Side-chain swaps in a minibinder against 2'-5' RNA ligase

The target is 2'-5' RNA ligase from Pseudomonadota.

Target sequence: MPTLLAQARADELQRHLARLTGHEQARVRPYGKHLLIQMHRGDDVDTVARLTELARNRYTAAFRSHTGRWEPLPINGDLAQAADSVATLLAPFLTAE

Starting binder sequence: NELERILAVLMGDDDSVDALMRSARKLERISRRSGVMMRFLALIRDLIRMARRSKSPRRSRRLRKAAQELLQNVARFLIRQQQ

Here is the predicted structure of the unmutated complex.
Amino acid sequence: MPTLLAQARADELQRHLARLTGHEQARVRPYGKHLLIQMHRGDDVDTVARLTELARNRYTAAFRSHTGRWEPLPINGDLAQAADSVATLLAPFLTAE
Amino acid sequence: NELERILAVLMGDDDSVDALMRSARKLERISRRSGVMMRFLALIRDLIRMARRSKSPRRSRRLRKAAQELLQNVARFLIRQQQ
Repeated sequence: MPTLLAQARADELQRHLARLTGHEQARVRPYGKHLLIQMHRGDDVDTVARLTELARNRYTAAFRSHTGRWEPLPINGDLAQAADSVATLLAPFLTAE
Repeated sequence: NELERILAVLMGDDDSVDALMRSARKLERISRRSGVMMRFLALIRDLIRMARRSKSPRRSRRLRKAAQELLQNVARFLIRQQQ
């Protein structure tokens, strides 16, 4: 079960992604120290990226490659900075359907 | 500067496999000290190669446009890193 803090961080990231992408299809699910970024496309859910908390309000990120592996992104910052960098680098994977 | 020139080429209309490969390789040269960025760029090159091998012109075009956008975004990201 995610903690209240983990869910609050997930909700915050989800709000950042909505603002940055202009749509609501990116949903965030807490999973351990990760915040999973999932694109909800009708009935399909595609996990495209994650943020990982390294310390209080310090995150790194990875994306899920076309081979299904987690590949790190050159991202290190607070939640807003990490969200902005993910939306920048992975824009084609975060477009609405 | 070099990143701005690369971005300008990528913002143009040429999304051919050869043009995209040239831009990817220029970005790799600039990023050679970042193993993480090098891996990301290698995966973008894989998309370009998939576009080359595709027998479907529509799929090839979709893959090339996606790769072009990803390369533009790498360039923008690197420009922001310099500031």

Every structure and binding outcome described here is a computed prediction, not a measurement.

Round 1. The swaps V36L and F40M, both in binder helix 3, are together predicted to impair binding. In the starting design, V36 touches target P72, L73 and P74, while F40 rests against target F63, L73 and L90. The variant cannot be placed reliably on the target, so its contacts are unknown. The longer leucine may fit poorly, or flexible methionine may be a weak substitute for an aromatic ring, but the two effects cannot be separated. The starting design remains the parent sequence, on which the next swap is made.

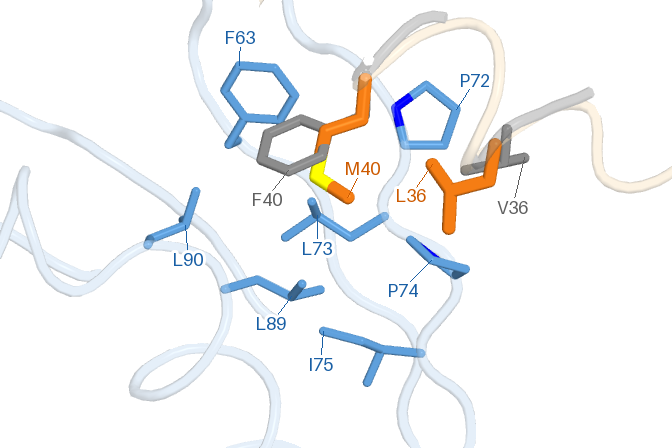
V36L and F40M are overlaid on the earlier pose near target F63, P72, L73, P74 and L90, with old side chains gray, new ones orange and target residues blue. Each close-up shows one of several predicted models, with close polar atoms joined by dashes; the description keeps to bonds found in a majority of the models.

Round 2. M37R, in helix 3, is strongly disfavored by the calculation. The parent's methionine lies against target P74, whereas the arginine variant yields no dependable binding geometry. A likely reason is that the nonpolar proline ring offers nothing to offset the cost of partly burying a charge. M37 stays.

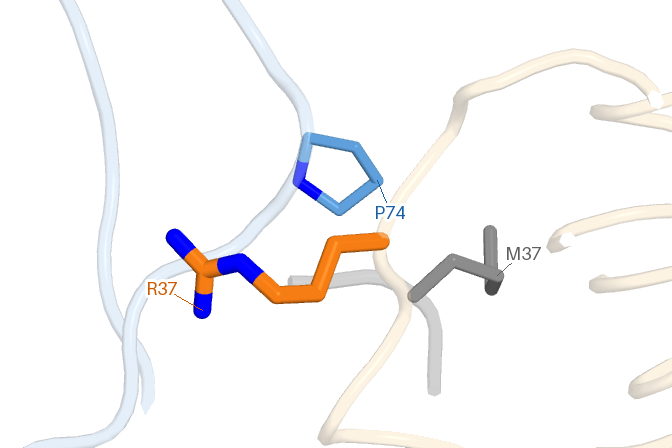
M37R is overlaid on the earlier pose beside target P74.

Round 3. With F40V alone, the binder underperforms in silico by a wide margin. The swap removes the ring that reaches target F63, L73 and L90, and the modelled complex becomes uncertain. Valine is also hydrophobic, but it is probably too short to span this patch. The parent sequence keeps F40.

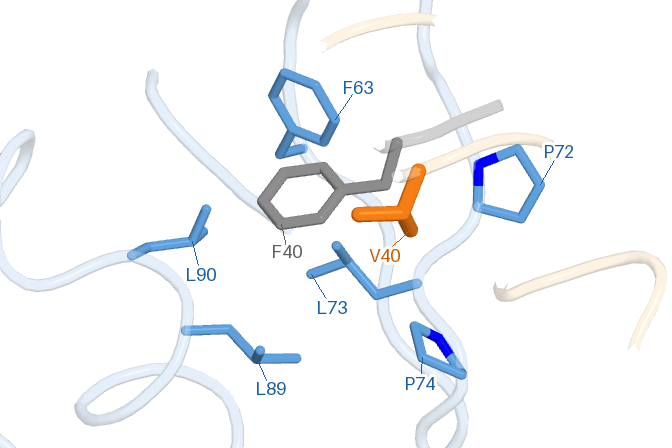
F40V is shown with target F63, L73, L89 and L90.

Round 4. M50L, in helix 3, leaves predicted binding essentially unchanged. Methionine only grazes H66 in a target loop, and leucine makes no lasting contact with the target. That marginal touch appears to contribute little. The swap is not carried forward.

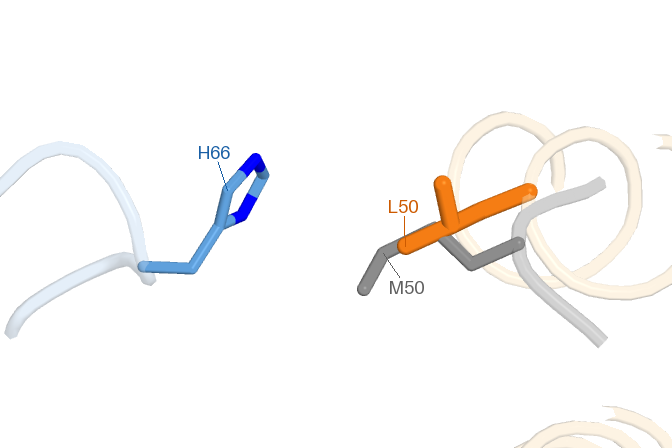
M50L is shown near target H66.

Round 5. The calculation is indifferent to V9E, in binder helix 1. Neither valine nor glutamate engages the target consistently, which probably explains why even a change from nonpolar to charged has so little effect. The parent sequence retains V9.

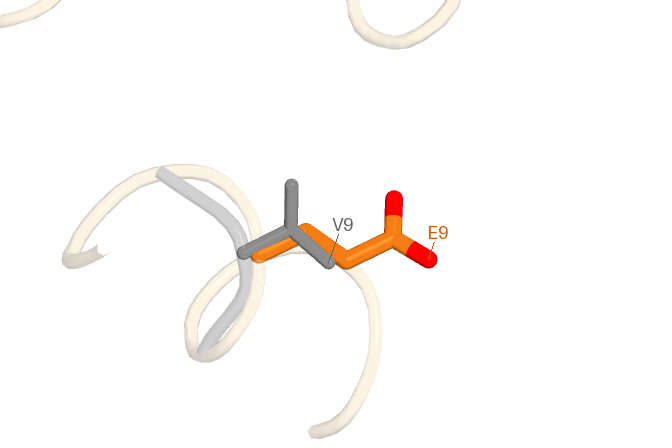
V9E is shown with no target residue close enough to draw.

Round 6. R39E, a charge reversal in helix 3, is predicted to diminish binding. Binder R39 forms a salt bridge with target E71, although it also sits near the positive charge of target R69. The variant has no trustworthy bound arrangement. Glutamate might in principle attract target R69, but losing the bridge and facing target E71 with a like charge plausibly costs more. R39 is kept.

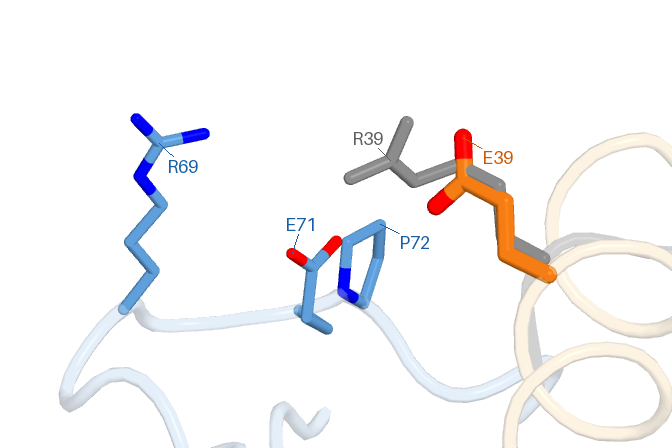
R39E is shown with target R69, E71 and P72.

Round 7. L43F, in helix 3, is predicted to improve binding. Leucine contacts target F63 and E71. Phenylalanine keeps the first of these, gives up the second and extends to target S65, H66 and F93, while nearby binder F40 gains contact with target L89. The larger ring seems to suit a surface that has aromatic rings of its own, and it may help its neighbor settle in. The L43F variant becomes the parent sequence.

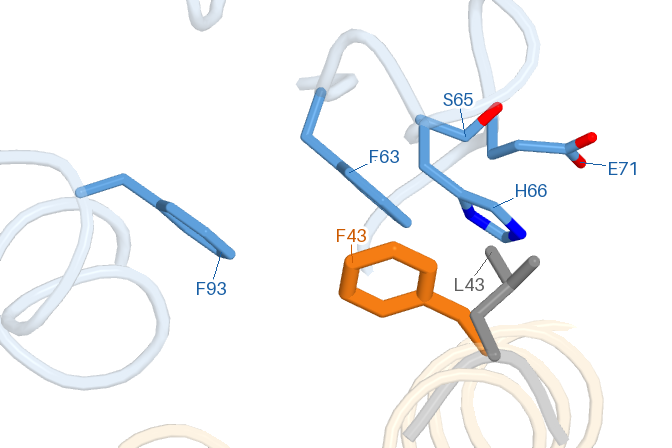
L43F is shown with target F63, S65, H66, E71 and F93.

Round 8. Pairing D46N in helix 3 with F77G in helix 4 is predicted to impair binding severely. In the parent, D46 merely brushes target H66, while F77 lies against target P74 and L89. No reliable complex emerges for the variant. Glycine strips away a large hydrophobic side chain and can loosen a helix, so F77G is the likelier cause, though neither swap is tested alone. Both are dropped.

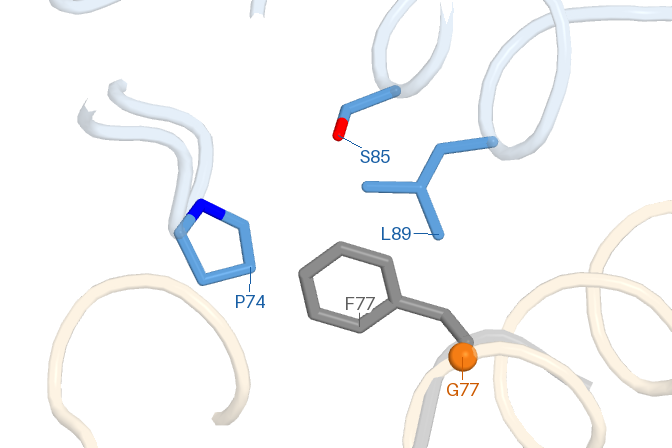
F77G is overlaid on the earlier pose near target P74, S85 and L89.

Round 9. A variant with L47I in helix 3 and L70F in helix 4 greatly outperforms the parent sequence in silico. Binder position 47 has no persistent target contact with either side chain. At position 70, leucine meets target P92 and F93, and phenylalanine holds both while also reaching target L90. Broader coverage of this nonpolar, helical part of the target is a plausible explanation, but an effect of I47 within the binder cannot be excluded. Both swaps enter the parent sequence.

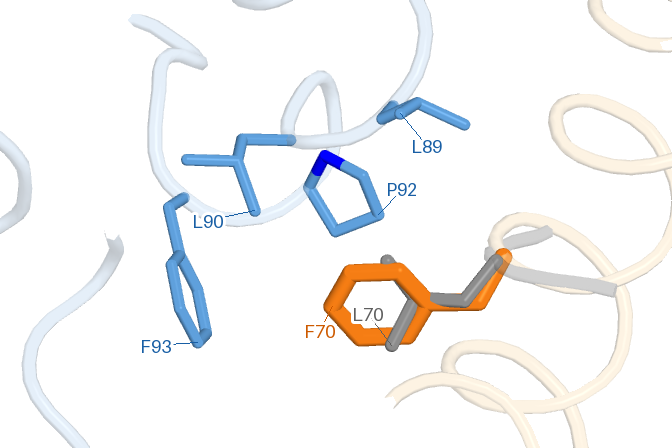
L70F is shown with target L89, L90, P92 and F93.

Round 10. N73G, in helix 4, is predicted to boost binding substantially. Asparagine sits against target T88 and forms a hydrogen bond to its backbone. Glycine loses that bond and only skims target T88 and L89, so the direct contacts do not account for the gain. One possibility is that removing the side chain lets helix 4 seat more comfortably against the target helix, outweighing glycine's usual cost to helical stability. G73 is carried forward.

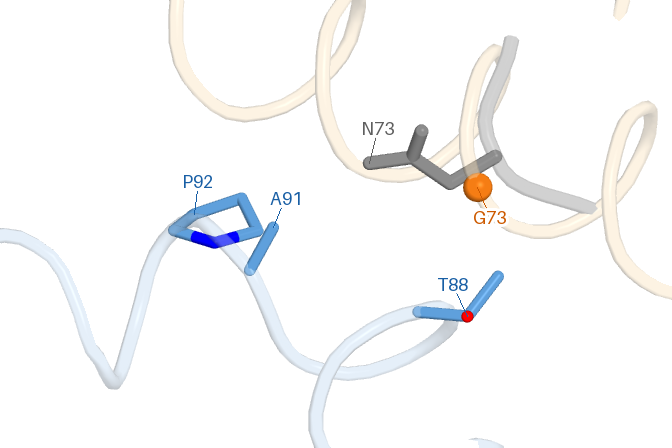
N73G is shown with target T88, A91 and P92.

Round 11. F70Y and G73Y, introduced together in helix 4, are heavily disfavored by the calculation. The parent's F70 nestles against target L90, P92 and F93, and its G73 lies lightly on target T88 and L89. With the two tyrosines, the binder's placement is unresolved. A hydroxyl at position 70 may lack a polar partner, and a bulky ring at 73 may crowd the target helix, so either or both could be responsible. The parent sequence is unchanged.

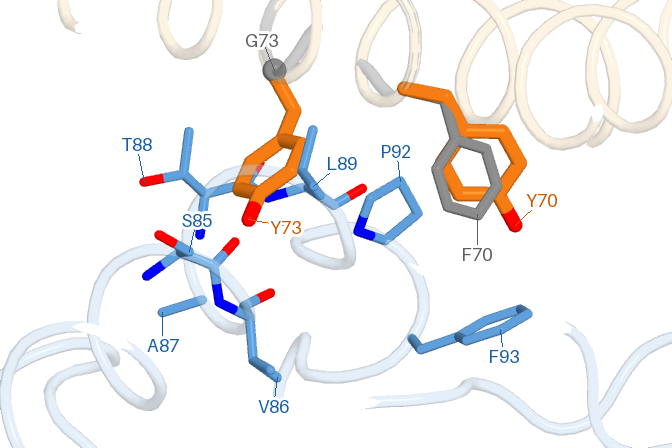
F70Y and G73Y are overlaid on the earlier pose near target T88, L89, P92 and F93.

Round 12. The helix 3 swap F40I is predicted to diminish binding sharply. In the current parent, F40 contacts target F63, L73, L89 and L90, and with isoleucine there is no convincing model of the complex. Together with the valine result in round 3, this suggests that hydrophobicity alone is insufficient and that the site needs the reach and flat shape of the ring. Both replacements also branch close to the backbone, which suits a helix less well. F40 stays.

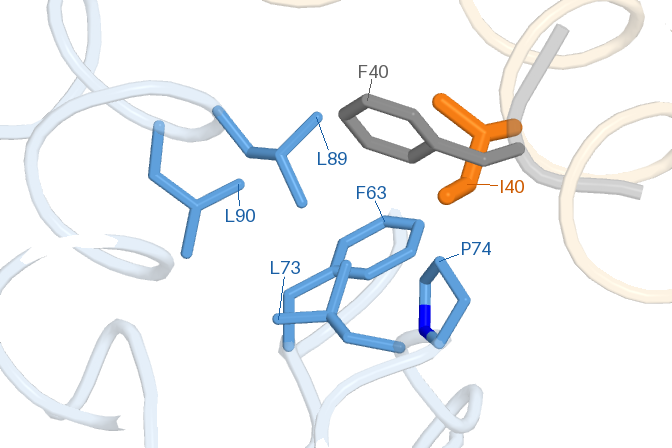
F40I is shown with target F63, L73, P74, L89 and L90.

Round 13. E69N, in helix 4, performs about as well as the parent sequence in silico. Glutamate and asparagine both lean on target P92, so this contact does not seem to depend on a negative charge. The binder keeps E69.

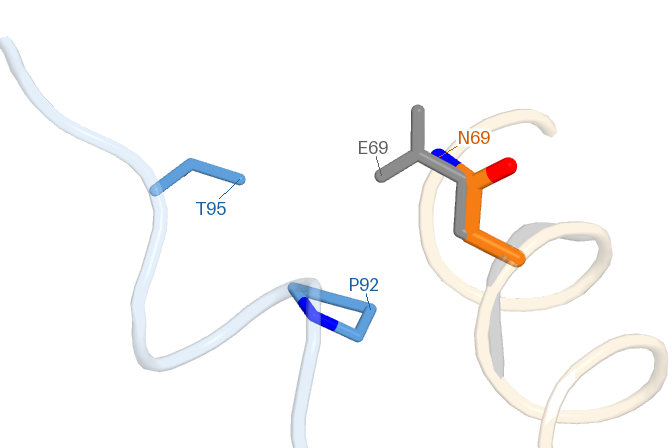
E69N is shown with target P92 and T95.

Round 14. A66L, also in helix 4, makes no appreciable difference to predicted binding. Alanine just reaches target P92 and leucine meets it more fully, but binder F43 loses its contact with target F93. The gain and loss may cancel, or both may be minor. The swap is not adopted.

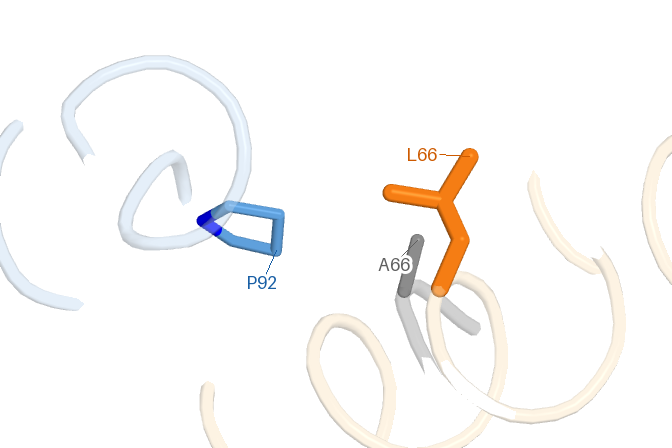
A66L is shown beside target P92.

Round 15. At the same position, A66E is neither favored nor disfavored by the calculation. Glutamate also makes fuller contact with target P92 than alanine does, this time with no loss elsewhere. Since small, bulky and charged side chains all fare alike, extra contact from here appears to be worth little. A66 remains in the parent sequence.

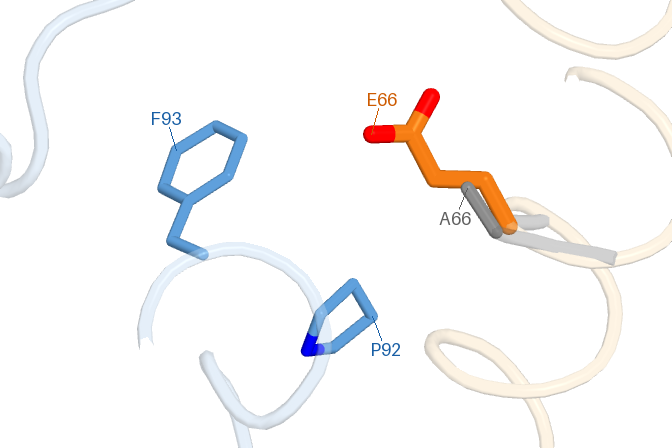
A66E is shown with target P92 and F93.

Round 16. With G73H, the binder badly underperforms the parent sequence in silico. Where glycine hardly meets the target, histidine contacts target T88 and A91 and forms a hydrogen bond to the T88 backbone. Meanwhile, binder E69 loses touch with target P92. Asparagine and histidine both make that hydrogen bond and both rank far below glycine, which suggests that a side chain of this size props the helices apart at a cost the bond does not repay. G73 is retained.

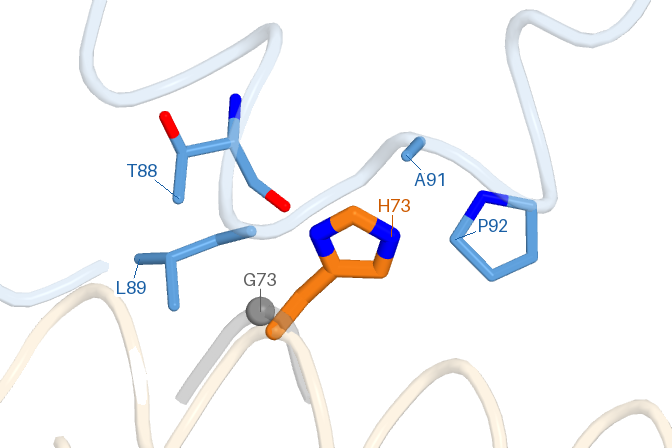
G73H is shown with target T88, L89, A91 and P92.

Round 17. M37F, in helix 3, is predicted to impair binding. Phenylalanine preserves methionine's contact with target P74 and adds target L89, so the contacts alone leave the decline unexplained. A slim, flexible, nonpolar chain may fit here more easily than either a rigid ring or the charged arginine of round 2. The parent sequence keeps M37.

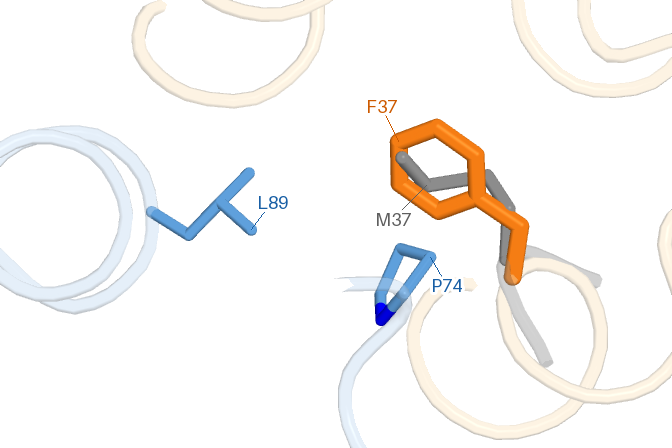
M37F is shown with target P74 and L89.

Round 18. D18E, in binder helix 2, is neutral in the calculation. Neither residue holds a stable contact with the target, and the swap preserves the charge while slightly lengthening the side chain, so little change would be expected. It is not carried forward.

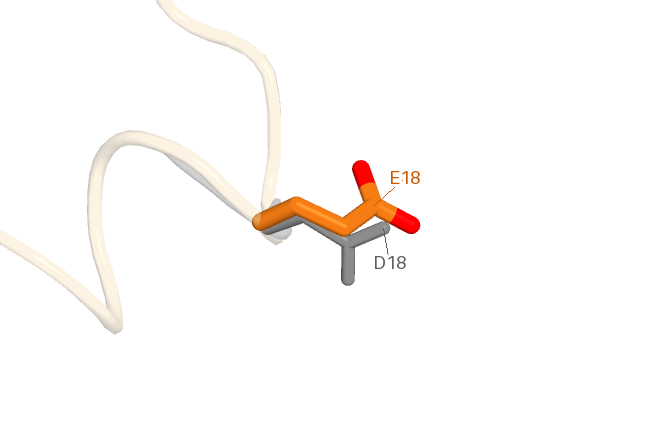
D18E is shown with no target residue near enough to appear.

The best design overall is the parent sequence established in round 10, which carries L43F, L47I, L70F and N73G. It far outperforms the starting design in silico, and its interface is predicted with confidence.

Final binder sequence: NELERILAVLMGDDDSVDALMRSARKLERISRRSGVMMRFLAFIRDIIRMARRSKSPRRSRRLRKAAQEFLQGVARFLIRQQQ

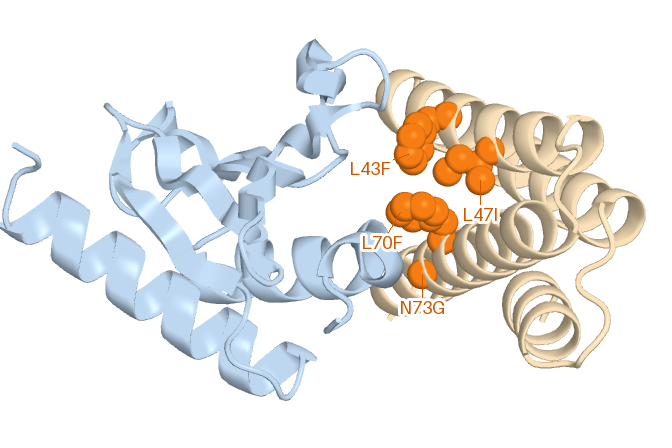
The whole final complex is shown with the target in pale blue, the binder in pale orange and the side chains that differ from the start as orange spheres.

For this target, the predictions favor a largely hydrophobic face built from binder helices 3 and 4, with phenylalanines at its center. Binder F40 covers target F63, L73, L89 and L90, and F43, which is preferred to leucine, meets target F63 and F93 in the final model. Binder F70 lies on target L90, P92 and F93, and binder F77 on target P74, S85 and L89. Single swaps support the rings at 40 and 43, whereas the evidence for 70 and 77 comes from paired swaps. Between those last two rings, position 73 faces target T88 and L89 and does best with glycine among the residues tried.

Around this core, the calculations favor keeping methionine at binder position 37 against target P74, with V36 beside it, although valine is never varied alone. Arginine is preferred to glutamate at 39, where it pairs with target E71 at the start and rests on target P72 in the final model. Binder R80 forms a salt bridge with target D84 in both models, but its contribution is untested. The swaps tried at binder positions 9, 18, 50, 66 and 69 make little predicted difference.

The predictions argue against branched aliphatic replacements such as valine or isoleucine at 40, arginine or phenylalanine at 37, a negative charge at 39 and, probably, removal of the ring at 77. They also disfavor a sizable side chain at 73, even one that offers the target a hydrogen bond.